A surface crowded with charge is a hard place to bind. Aspartates and glutamates, mixed with a few basic residues, are already well served by water, so a binder must replace that water with suitable partners and find what little nonpolar surface there is. Here the surface belongs to a PqqD family protein from a Calditrichota bacterium, and the binder is an antibody Fv.

Target: MHYNLDRLKNFVISDTGFIFDPSTGEILNTNEVGCDILRCLQEGITDIDDIKQRILEKYDVDERTADKDIREFIPVLINLGLISMEDS

Starting design: VH: EVQLVESGGGLVQPKGSLKLSCAASGFSFGNDSMNWVRQAPGKGLEWVARITGEDDGGVTYYADSVKDRFTISRDDSQSMLYLQMNNLKTEDTAMYYCVRNTFKYWGQGTSVTVSS VL: DIQMTQSPASLSASVGETVTITCRASGNLNNKVAWFQQKQGKSPQLLVYNAKYLSDGVPSRFSGSGSGTQYSLKINSLQPEDFGSYYCQHRADNTRTFGGGTKLEIK

Predicted structure:
């Protein structure tokens, strides 16, 4: 699917769950996996299999759990207005 | 700790059959796709077969070189991966590796020799 | 099924040199490419995933690149521990096909 990722471009993403948007001053908290998902999106990676590959490489989790975590996190980002679905 | 331990290799005659096993531990086996990869002596790596996880329906895929002769299967309750090899040929002689989905975790291999 | 052609089949180089190994595919891989190192008598180890990202613990002298149907592994400033065999692999379809391999020998 296509997402508008422009709001993430300048985000400062920590290793520990702290995320800062310097343009708005917003501060968000998530966990280490959430930070890595956001880094993928910040780099323009939206293919779930590619994001999952990175998560599985870095964390000792199974494929099903990684897939579920990614698919549950994306709607959270949409609800927060950090990404949006593009009309097509 | 993720561990993959292959067994069941050995010497077998052409046109014979052999069943390889892989005991998995340290992860939720049923949730991952699994693979068999082989390497003939002095040769490169050859992917043999893949089976998807339980939630993806346990779908199987095979390299053309083994299609219709080999069957990959799994027993998720026992965390076991299998490779049933039928109508064996001398070119099937190889070290056979059990490999977890991302190819980060490999077993030590089990040796299969197909020889008269 | 997407096929992989890896070149060169063997390569000799000196410590300190930079080498490049290439894989070509019969179809678009969409960066779903991995590179592996295998030392004699051992199981392969993942070096690069998704075409350009280093697996944890891999030295930065390794890099992956490419797009579409052509991908490369580059090893800068070769070290004695880098000799062995190298393989590309794709996950762009339901198979996990490897390239034919490259044996890297030190002069």
């Amino acid at each position: 699917m296509h997402y508008n990722l422009d709001r993430l471009k300048n985000f400062v993403i920590s290793d520990t769950g702290f995320i800062f948007d310097p343009s708005t001053g917003e501060i968000l908290n998530t966990n280490e996996v959430g930070c890595d998902i956001l880094r993928c999106l910040q780099e323009g990676i939206t293919d779930i299999d590619d994001i999952k590959q990175r998560i599985l490489e870095k964390y000792d989790v199974d494929e099903r759990t990684a897939d579920k975590d990614i698919r549950e996190f994306i709607p959270v980002l949409i609800n927060l207005g950090l990404i949006s679905m593009e009309d097509s | 700790e993720v561990q993959l331990v292959e067994s069941g290799g050995g010497l077998v005659q052409p046109k014979g059959s052999l069943k390889l096993s892989c005991a998995a531990s340290g992860f939720s086996f049923g949730n991952d796709s699994m693979n068999w990869v082989r390497q003939a002596p002095g040769k490169g790596l050859e992917w043999v077969a893949r089976i998807t996880g339980e939630d993806d329906g346990g779908v199987t895929y095979y390299a053309d070189s083994v299609k219709d002769r080999f069957t990959i299967s799994r027993d998720d309750s026992q965390s076991m991966l299998y490779l049933q090899m039928n109508n064996l040929k001398t070119e099937d002689t190889a070290m056979y590796y059990c490999v977890r989905n991302t190819f980060k975790y490999w077993g030590q291999g089990t040796s299969v020799t197909v020889s008269s | 099924d997407i096929q992989m052609t890896q070149s060169p089949a063997s390569l000799s180089a000196s410590v300190g040199e930079t080498v490049t190994i290439t894989c070509r595919a019969s179809g678009n891989l969409n960066n779903k490419v991995a590179w592996f190192q295998q030392k004699q008598g051992k199981s392969p180890q993942l070096l690069v995933y998704n075409a350009k990202y280093l697996s944890d613990g891999v030295p930065s002298r390794f890099s992956g690149s490419g797009s579409g149907t052509q991908y490369s592994l580059k090893i800068n400033s070769l070290q004695p521990e880098d000799f062995g065999s190298y393989y590309c692999q794709h996950r762009a379809d339901n198979t996990r096909t490897f390239g034919g391999g490259t044996k890297l020998e030190i002069k």

All structures and effects here are computed from predicted interfaces, not measured. Numbering runs sequentially along each chain. Binder residues carry VH or VL; all others are the target's. Each round is compared with the template, the best design so far.

Round 1. VL K32 forms salt bridges with target D47 and D50. What does VL K32R do?

Result: Predicted affinity is much lower. The charge is conserved, but the model finds no reliable pose, so contacts cannot explain the drop.

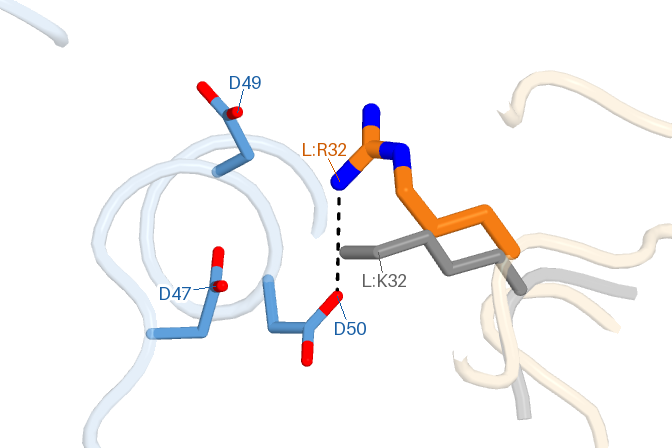
VL K32R near target D47, D49 and D50, with the old side chain gray, the new one orange and target residues blue. Only one of the repeated predictions is pictured each time, with dashes for its possible hydrogen bonds; the discussion ignores those that don't recur across predictions.

Round 2. What follows from VH N31Y + VH S33A + VL N50S + VL R91K? The first two positions hydrogen-bond to the target's D62–R64 stretch; the others engage D50 and Q53.

Result: The variant ranks lower, and its placement is uncertain. Four polar contacts are altered together, so none can be singled out.

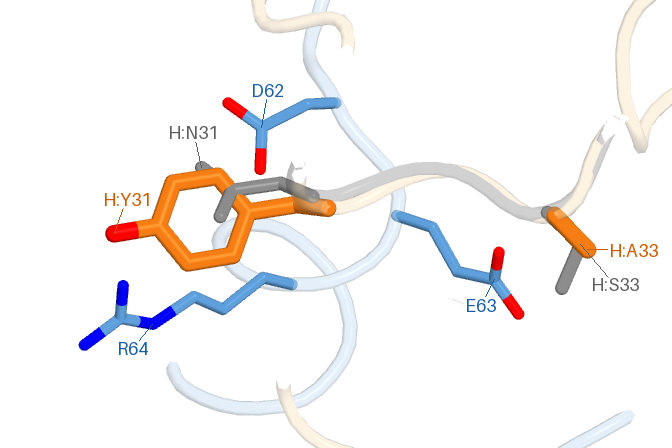
VH N31Y + VH S33A laid onto the earlier pose, near target D62, E63 and R64.

Round 3. VL D56 hydrogen-bonds to target E57 through its backbone. How does VL D56N fare?

Result: Predicted binding is essentially unchanged. The bond persists, as expected of one that needs no particular side chain.

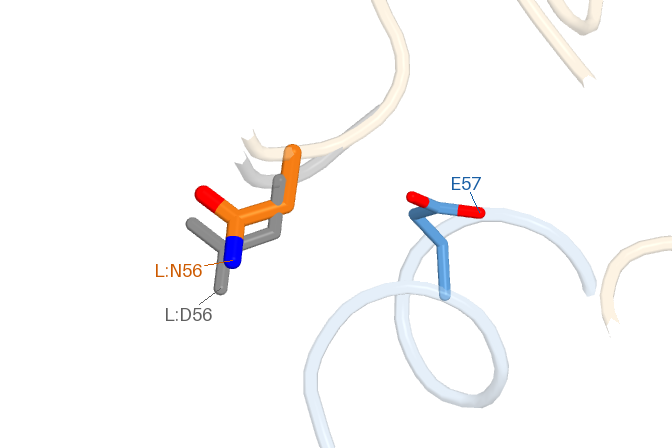
VL D56N near target E57.

Round 4. VH T102, in CDR-H3, rests against target Q53 and L56. What about VH T102I?

Result: Predicted affinity is higher, and this becomes the template. Isoleucine keeps both contacts and reaches E57, probably covering more of the helix's nonpolar surface. VL R91 gains a hydrogen bond to Q53, while VH N101 loses one to E63.

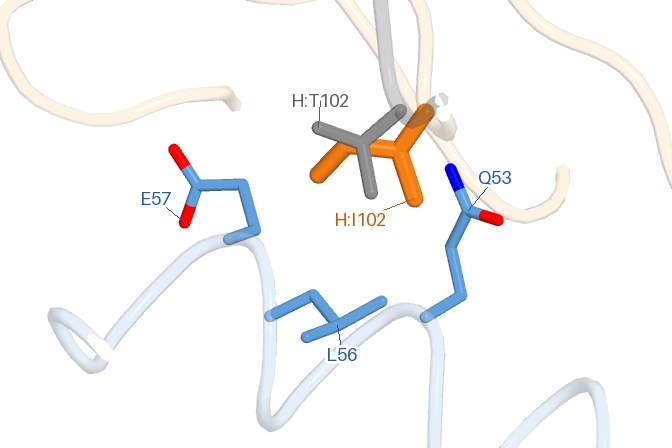
VH T102I near target Q53, L56 and E57.

Round 5. How does VH G53F + VL K32R + VL S55A + VL D56N compare? The glycine has no lasting contact, the lysine pairs with target D47 and D50, and the last two hydrogen-bond to E57.

Result: Predicted binding is improved, and all four enter the template. VH F53 lies against E63 and R64, plausibly covering their aliphatic stems. VL R32 keeps both salt bridges, VL A55 touches E57, and VL N56 keeps the backbone bond. Credit cannot be divided, but the arginine that fared badly alone is tolerated in this setting.

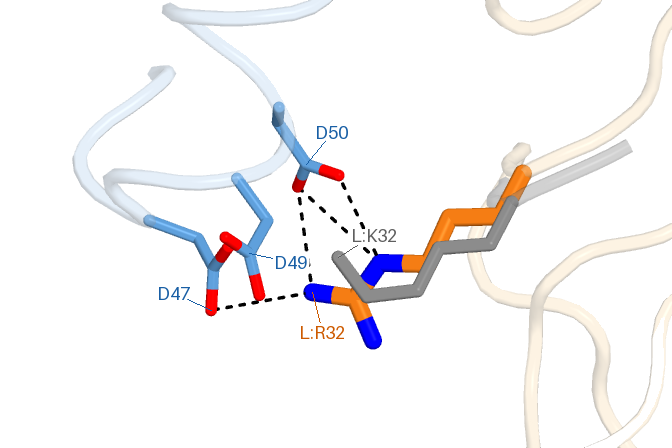
VL K32R near target D47, D49 and D50.

Round 6. VH S28 now only grazes target D62. What does VH S28T change?

Result: The design ranks about level, and the template stays. Threonine is just as peripheral, so its extra methyl probably buries little.

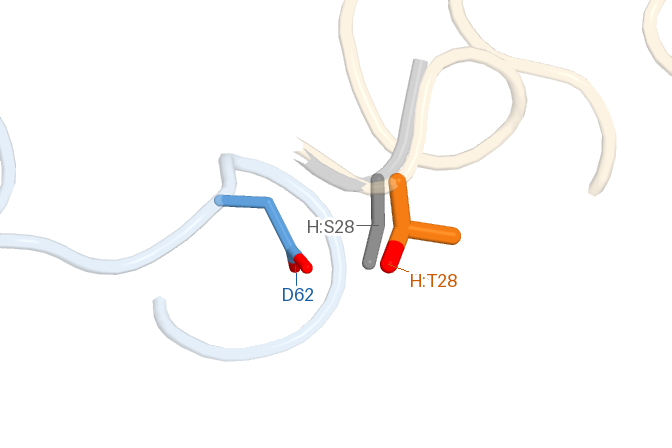
VH S28T near target D62.

Round 7. What happens with VH R50F + VH D55E + VL R32Y + VL N56K? VH R50 makes no lasting contact, VH D55 pairs with target R64, VL R32 with D47 and D50, and VL N56 bonds to E57.

Result: Predicted affinity is much lower. VH E55 keeps its salt bridge and VH F50 stays clear, but VL Y32 cannot pair with the aspartates. VL K56 loses contact, and VH K104 loses its bridge to E57. The missing charge pairs are a likely cause.

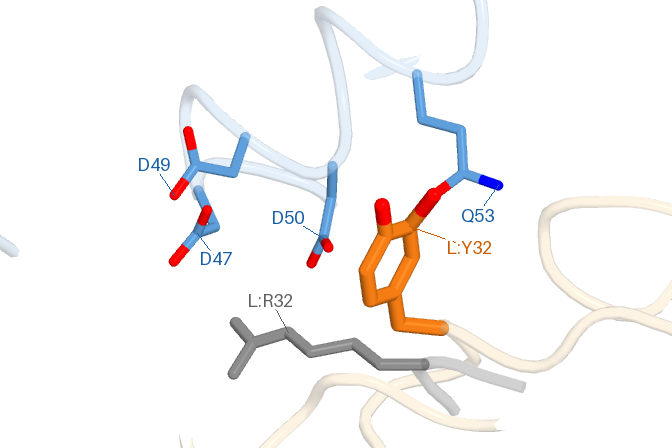
VL R32Y near target D47, D49, D50 and Q53.

Round 8. VL D93, in CDR-L3, has no regular contact with the target. What is the effect of VL D93S?

Result: Predicted binding holds steady. Serine also stays clear, so the removed charge is probably too distant to matter.

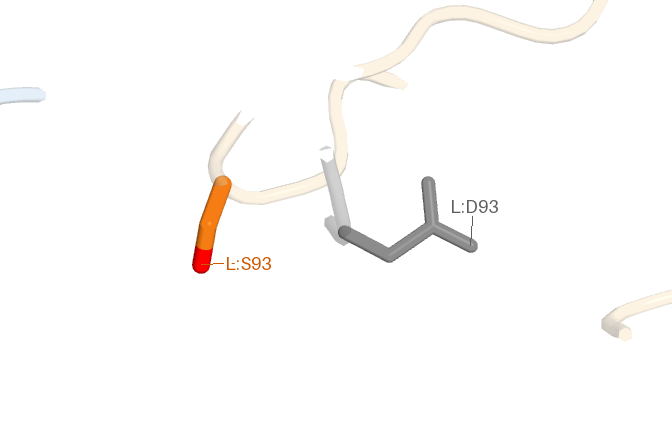
VL D93S, with the old binder laid onto the new pose and no target residue close enough to draw.

Round 9. VH D56, in CDR-H2, also lacks a lasting contact. How does VH D56E fare?

Result: Predicted affinity is about the same. The longer acid still finds no partner.

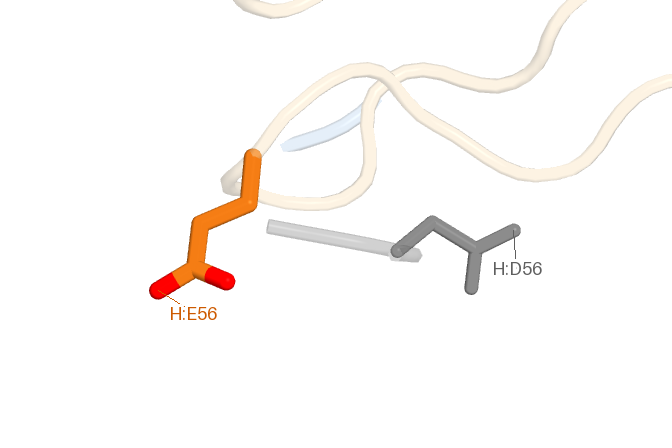
VH D56E, with the old binder laid onto the new pose and no target residue within drawing range.

Round 10. VH R100 only brushes target D60, V61 and D62 in the template. What does VH R100G do?

Result: It is predicted to weaken binding. Glycine makes no contact, and VH K104 loses both its salt bridge and its hydrogen bond to E57. The arginine may support the shape of CDR-H3, or offer useful charge near the acidic loop.

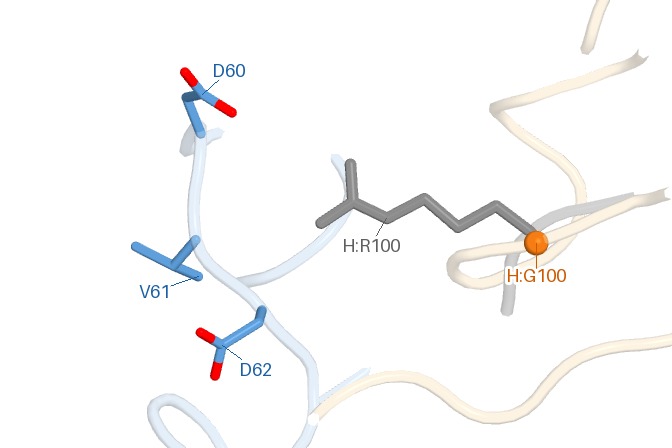
VH R100G near target D60, V61 and D62.

Round 11. What comes of VH D32F + VH F53D + VL N50K + VL Y53D? The VH pair lines target D62–R64, VL N50 bonds to the D50 backbone, and VL Y53 to E43 and R54.

Result: The variant ranks far lower, with no dependable pose. Replacing two contacting rings with acids on an acidic surface is a plausible, untested reason.

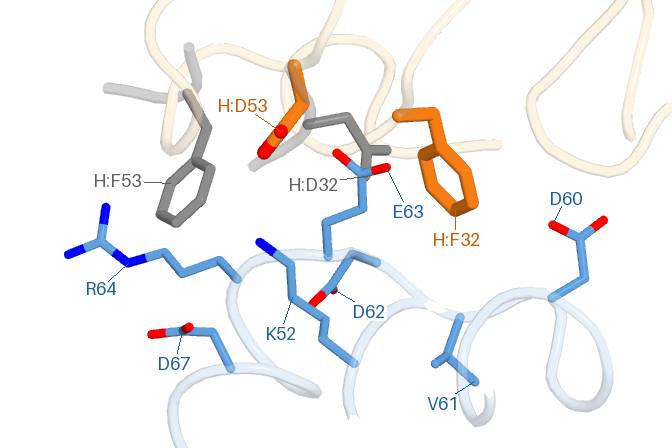
VH D32F + VH F53D near target D62, E63 and R64.

Round 12. How does VH D55R + VH N101L + VL Y49F + VL Y53V compare? VH D55 pairs with target R64, VH N101 skims L56 and E63, VL Y49 covers Q53, R54 and E57, and VL Y53 bonds to E43 and R54.

Result: Predicted binding is sharply reduced. VH L101 settles against L56 and E63, but VH R55 loses R64, VL F49 loses E57, and VL V53 touches only I45. The added nonpolar contact apparently cannot repay the lost polar ones.

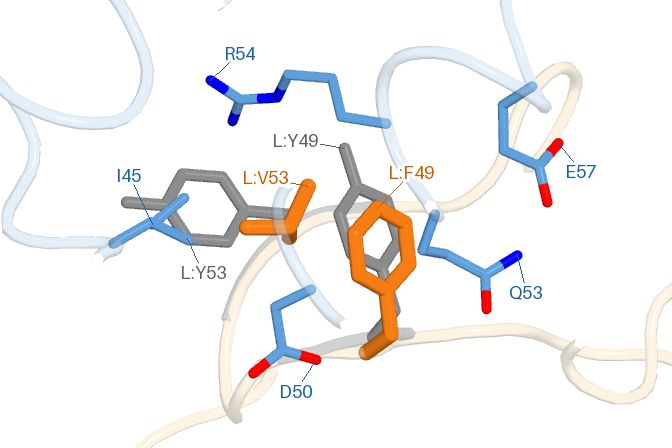
VL Y49F + VL Y53V near target I45, Q53, R54 and E57, with the old binder laid onto the new pose.

Round 13. What about VH D55E + VL Y49F + VL N50K + VL R91T? VH D55 pairs with target R64, VL Y49 spans Q53, R54 and E57, and the other two hold D50 and Q53.

Result: Predicted affinity falls a long way. VH E55 keeps R64, and VL K50 takes over the D50 salt bridge that VL T91 cannot make. Yet VL F49 misses E57, and VH K104 loses its bridge there. Supplying charge from another position seems insufficient.

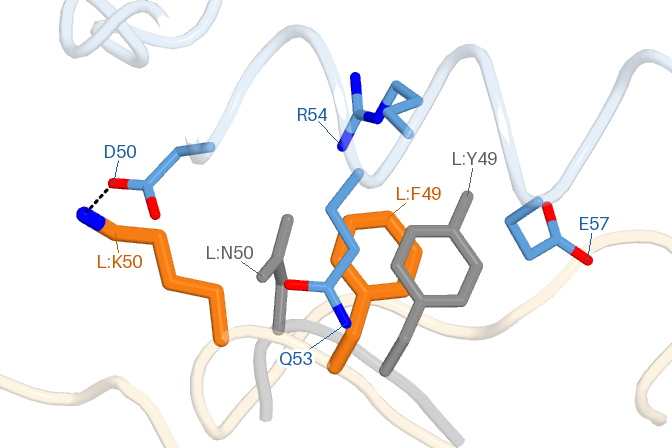
VL Y49F + VL N50K near target D50, Q53, R54 and E57.

Round 14. What does VH I102L + VL N50R + VL Y53L + VL N56I do? The isoleucine covers target Q53, L56 and E57; the VL residues hydrogen-bond, respectively, to D50, to E43 and R54, and to E57.

Result: This design ranks much lower. VH L102 falls short of E57, and all those VL hydrogen bonds vanish. VL R50 lies against I45 and D50 without a salt bridge, while VL R91 loses its own. These losses probably add up.

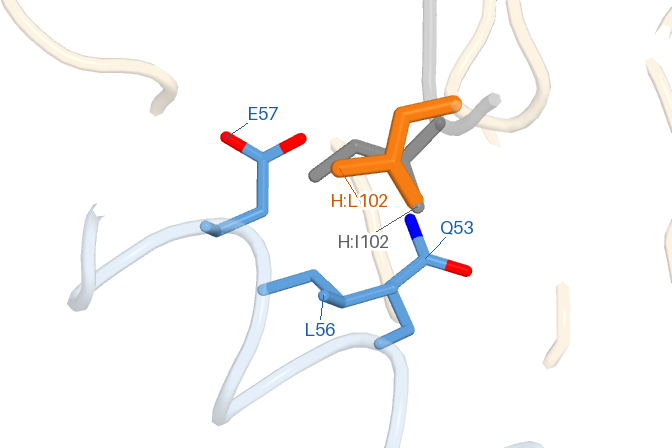
VH I102L near target Q53, L56 and E57.

Round 15. How does VH S28Y + VH F53V + VH N101L + VL Y49L fare? VH S28 and VH N101 make glancing contacts, VH F53 covers target E63 and R64, and VL Y49 covers Q53, R54 and E57.

Result: Predicted binding is reduced. VH Y28 makes no contact, VH L101 meets L56 and E63, and VL L49 keeps all three neighbours. VH V53 scarcely reaches its partners, and VL Y53 loses its bond to E43; either could contribute.

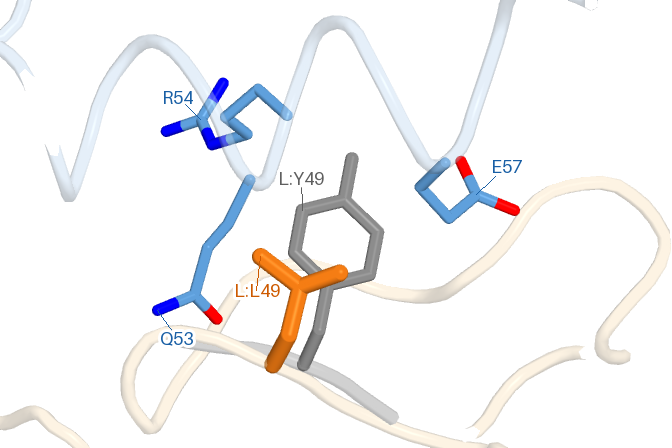
VL Y49L near target Q53, R54 and E57.

Round 16. VL Y49 is a framework residue lying across target Q53, R54 and E57. What happens with VL Y49R alone?

Result: Predicted affinity is lower. Arginine pairs with E57 but sits beside the positive R54. VH K104 loses its E57 bridge and VL N50 its hold on D50 and Q53, so a neutral ring probably suits this mixed patch better.

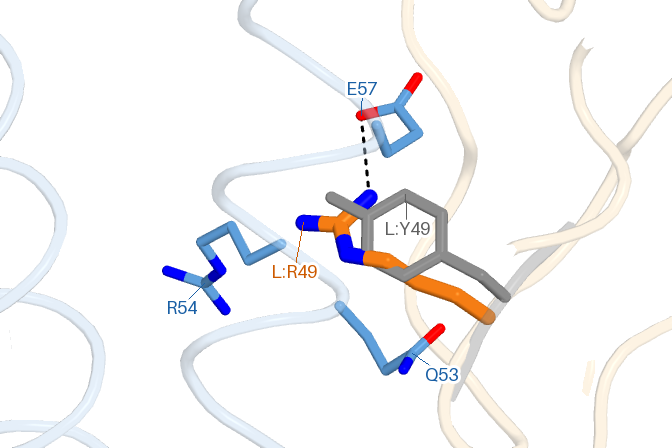
VL Y49R near target Q53, R54 and E57.

Round 17. VH I102 sits on target Q53, L56 and E57. What is the effect of VH I102Y?

Result: The substitution is predicted to weaken binding. Tyrosine touches K52 instead of E57, and VL R91 loses contact with Q53. Shape seems to matter more than bulk.

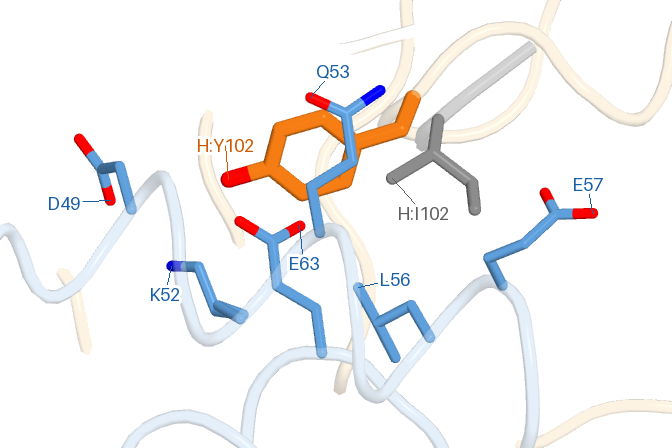
VH I102Y near target K52, Q53, L56 and E57.

Round 18. What follows from VH N31D + VH D56K + VL R32K + VL N56D? VH N31 makes backbone bonds to target E63 and R64, VH D56 has no partner, VL R32 pairs with D47 and D50, and VL N56 bonds to E57.

Result: Predicted binding is about unchanged. The backbone bonds and both salt bridges survive, although VH D31 sits near the like-charged D62; VH K56 stays clear. Two round 5 substitutions are reversed here, hinting that VH G53F or VL S55A mattered more.

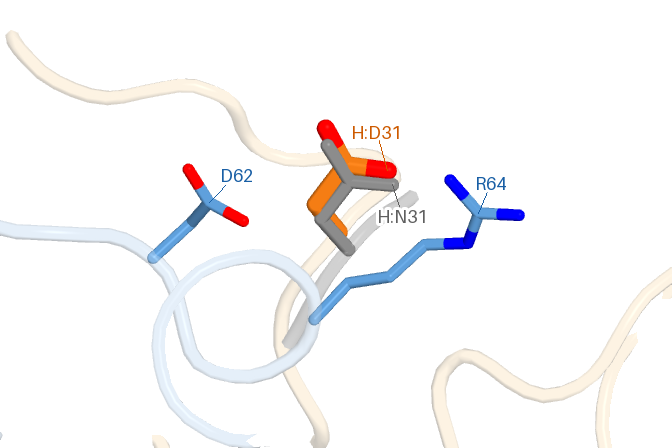
VH N31D near target D62 and R64.

The best design is the round 5 template, carrying VH G53F + VH T102I + VL K32R + VL S55A + VL D56N. It ranks far higher than the start, with a moderately confident predicted interface.

Final design: VH: EVQLVESGGGLVQPKGSLKLSCAASGFSFGNDSMNWVRQAPGKGLEWVARITFEDDGGVTYYADSVKDRFTISRDDSQSMLYLQMNNLKTEDTAMYYCVRNIFKYWGQGTSVTVSS VL: DIQMTQSPASLSASVGETVTITCRASGNLNNRVAWFQQKQGKSPQLLVYNAKYLANGVPSRFSGSGSGTQYSLKINSLQPEDFGSYYCQHRADNTRTFGGGTKLEIK

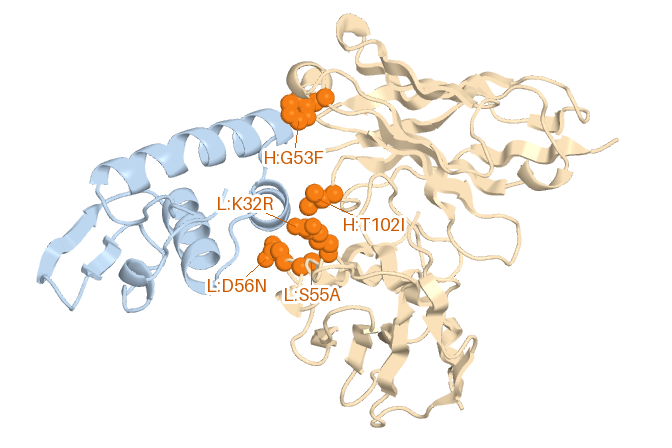
The final complex, with the target pale blue, the binder pale orange and side chains that differ from the start as orange spheres.

For this target, the predictions favor positive partners for the exposed acids: VL R32 (or, in some settings, lysine) for D47 and D50, VL R91 for D50, and VH K104 for E57. Target R64 takes an acid at VH position 55. The helix face at Q53, L56 and E57 prefers isoleucine at VH position 102, the only gain isolated by a single substitution.

The predictions also favor keeping VL Y49, VL Y53 and VH F53 as rings over long polar side chains, and preserving the hydrogen bonds of VL N50 and VH residues 31–33, though most of this evidence comes from combined substitutions. They argue against arginine at VL position 49, tyrosine at VH position 102, glycine in place of VH R100, and changes that disturb the salt bridges to D50 and E57. Peripheral substitutions at VH positions 28 and 56 and VL position 93 offer no predicted gain.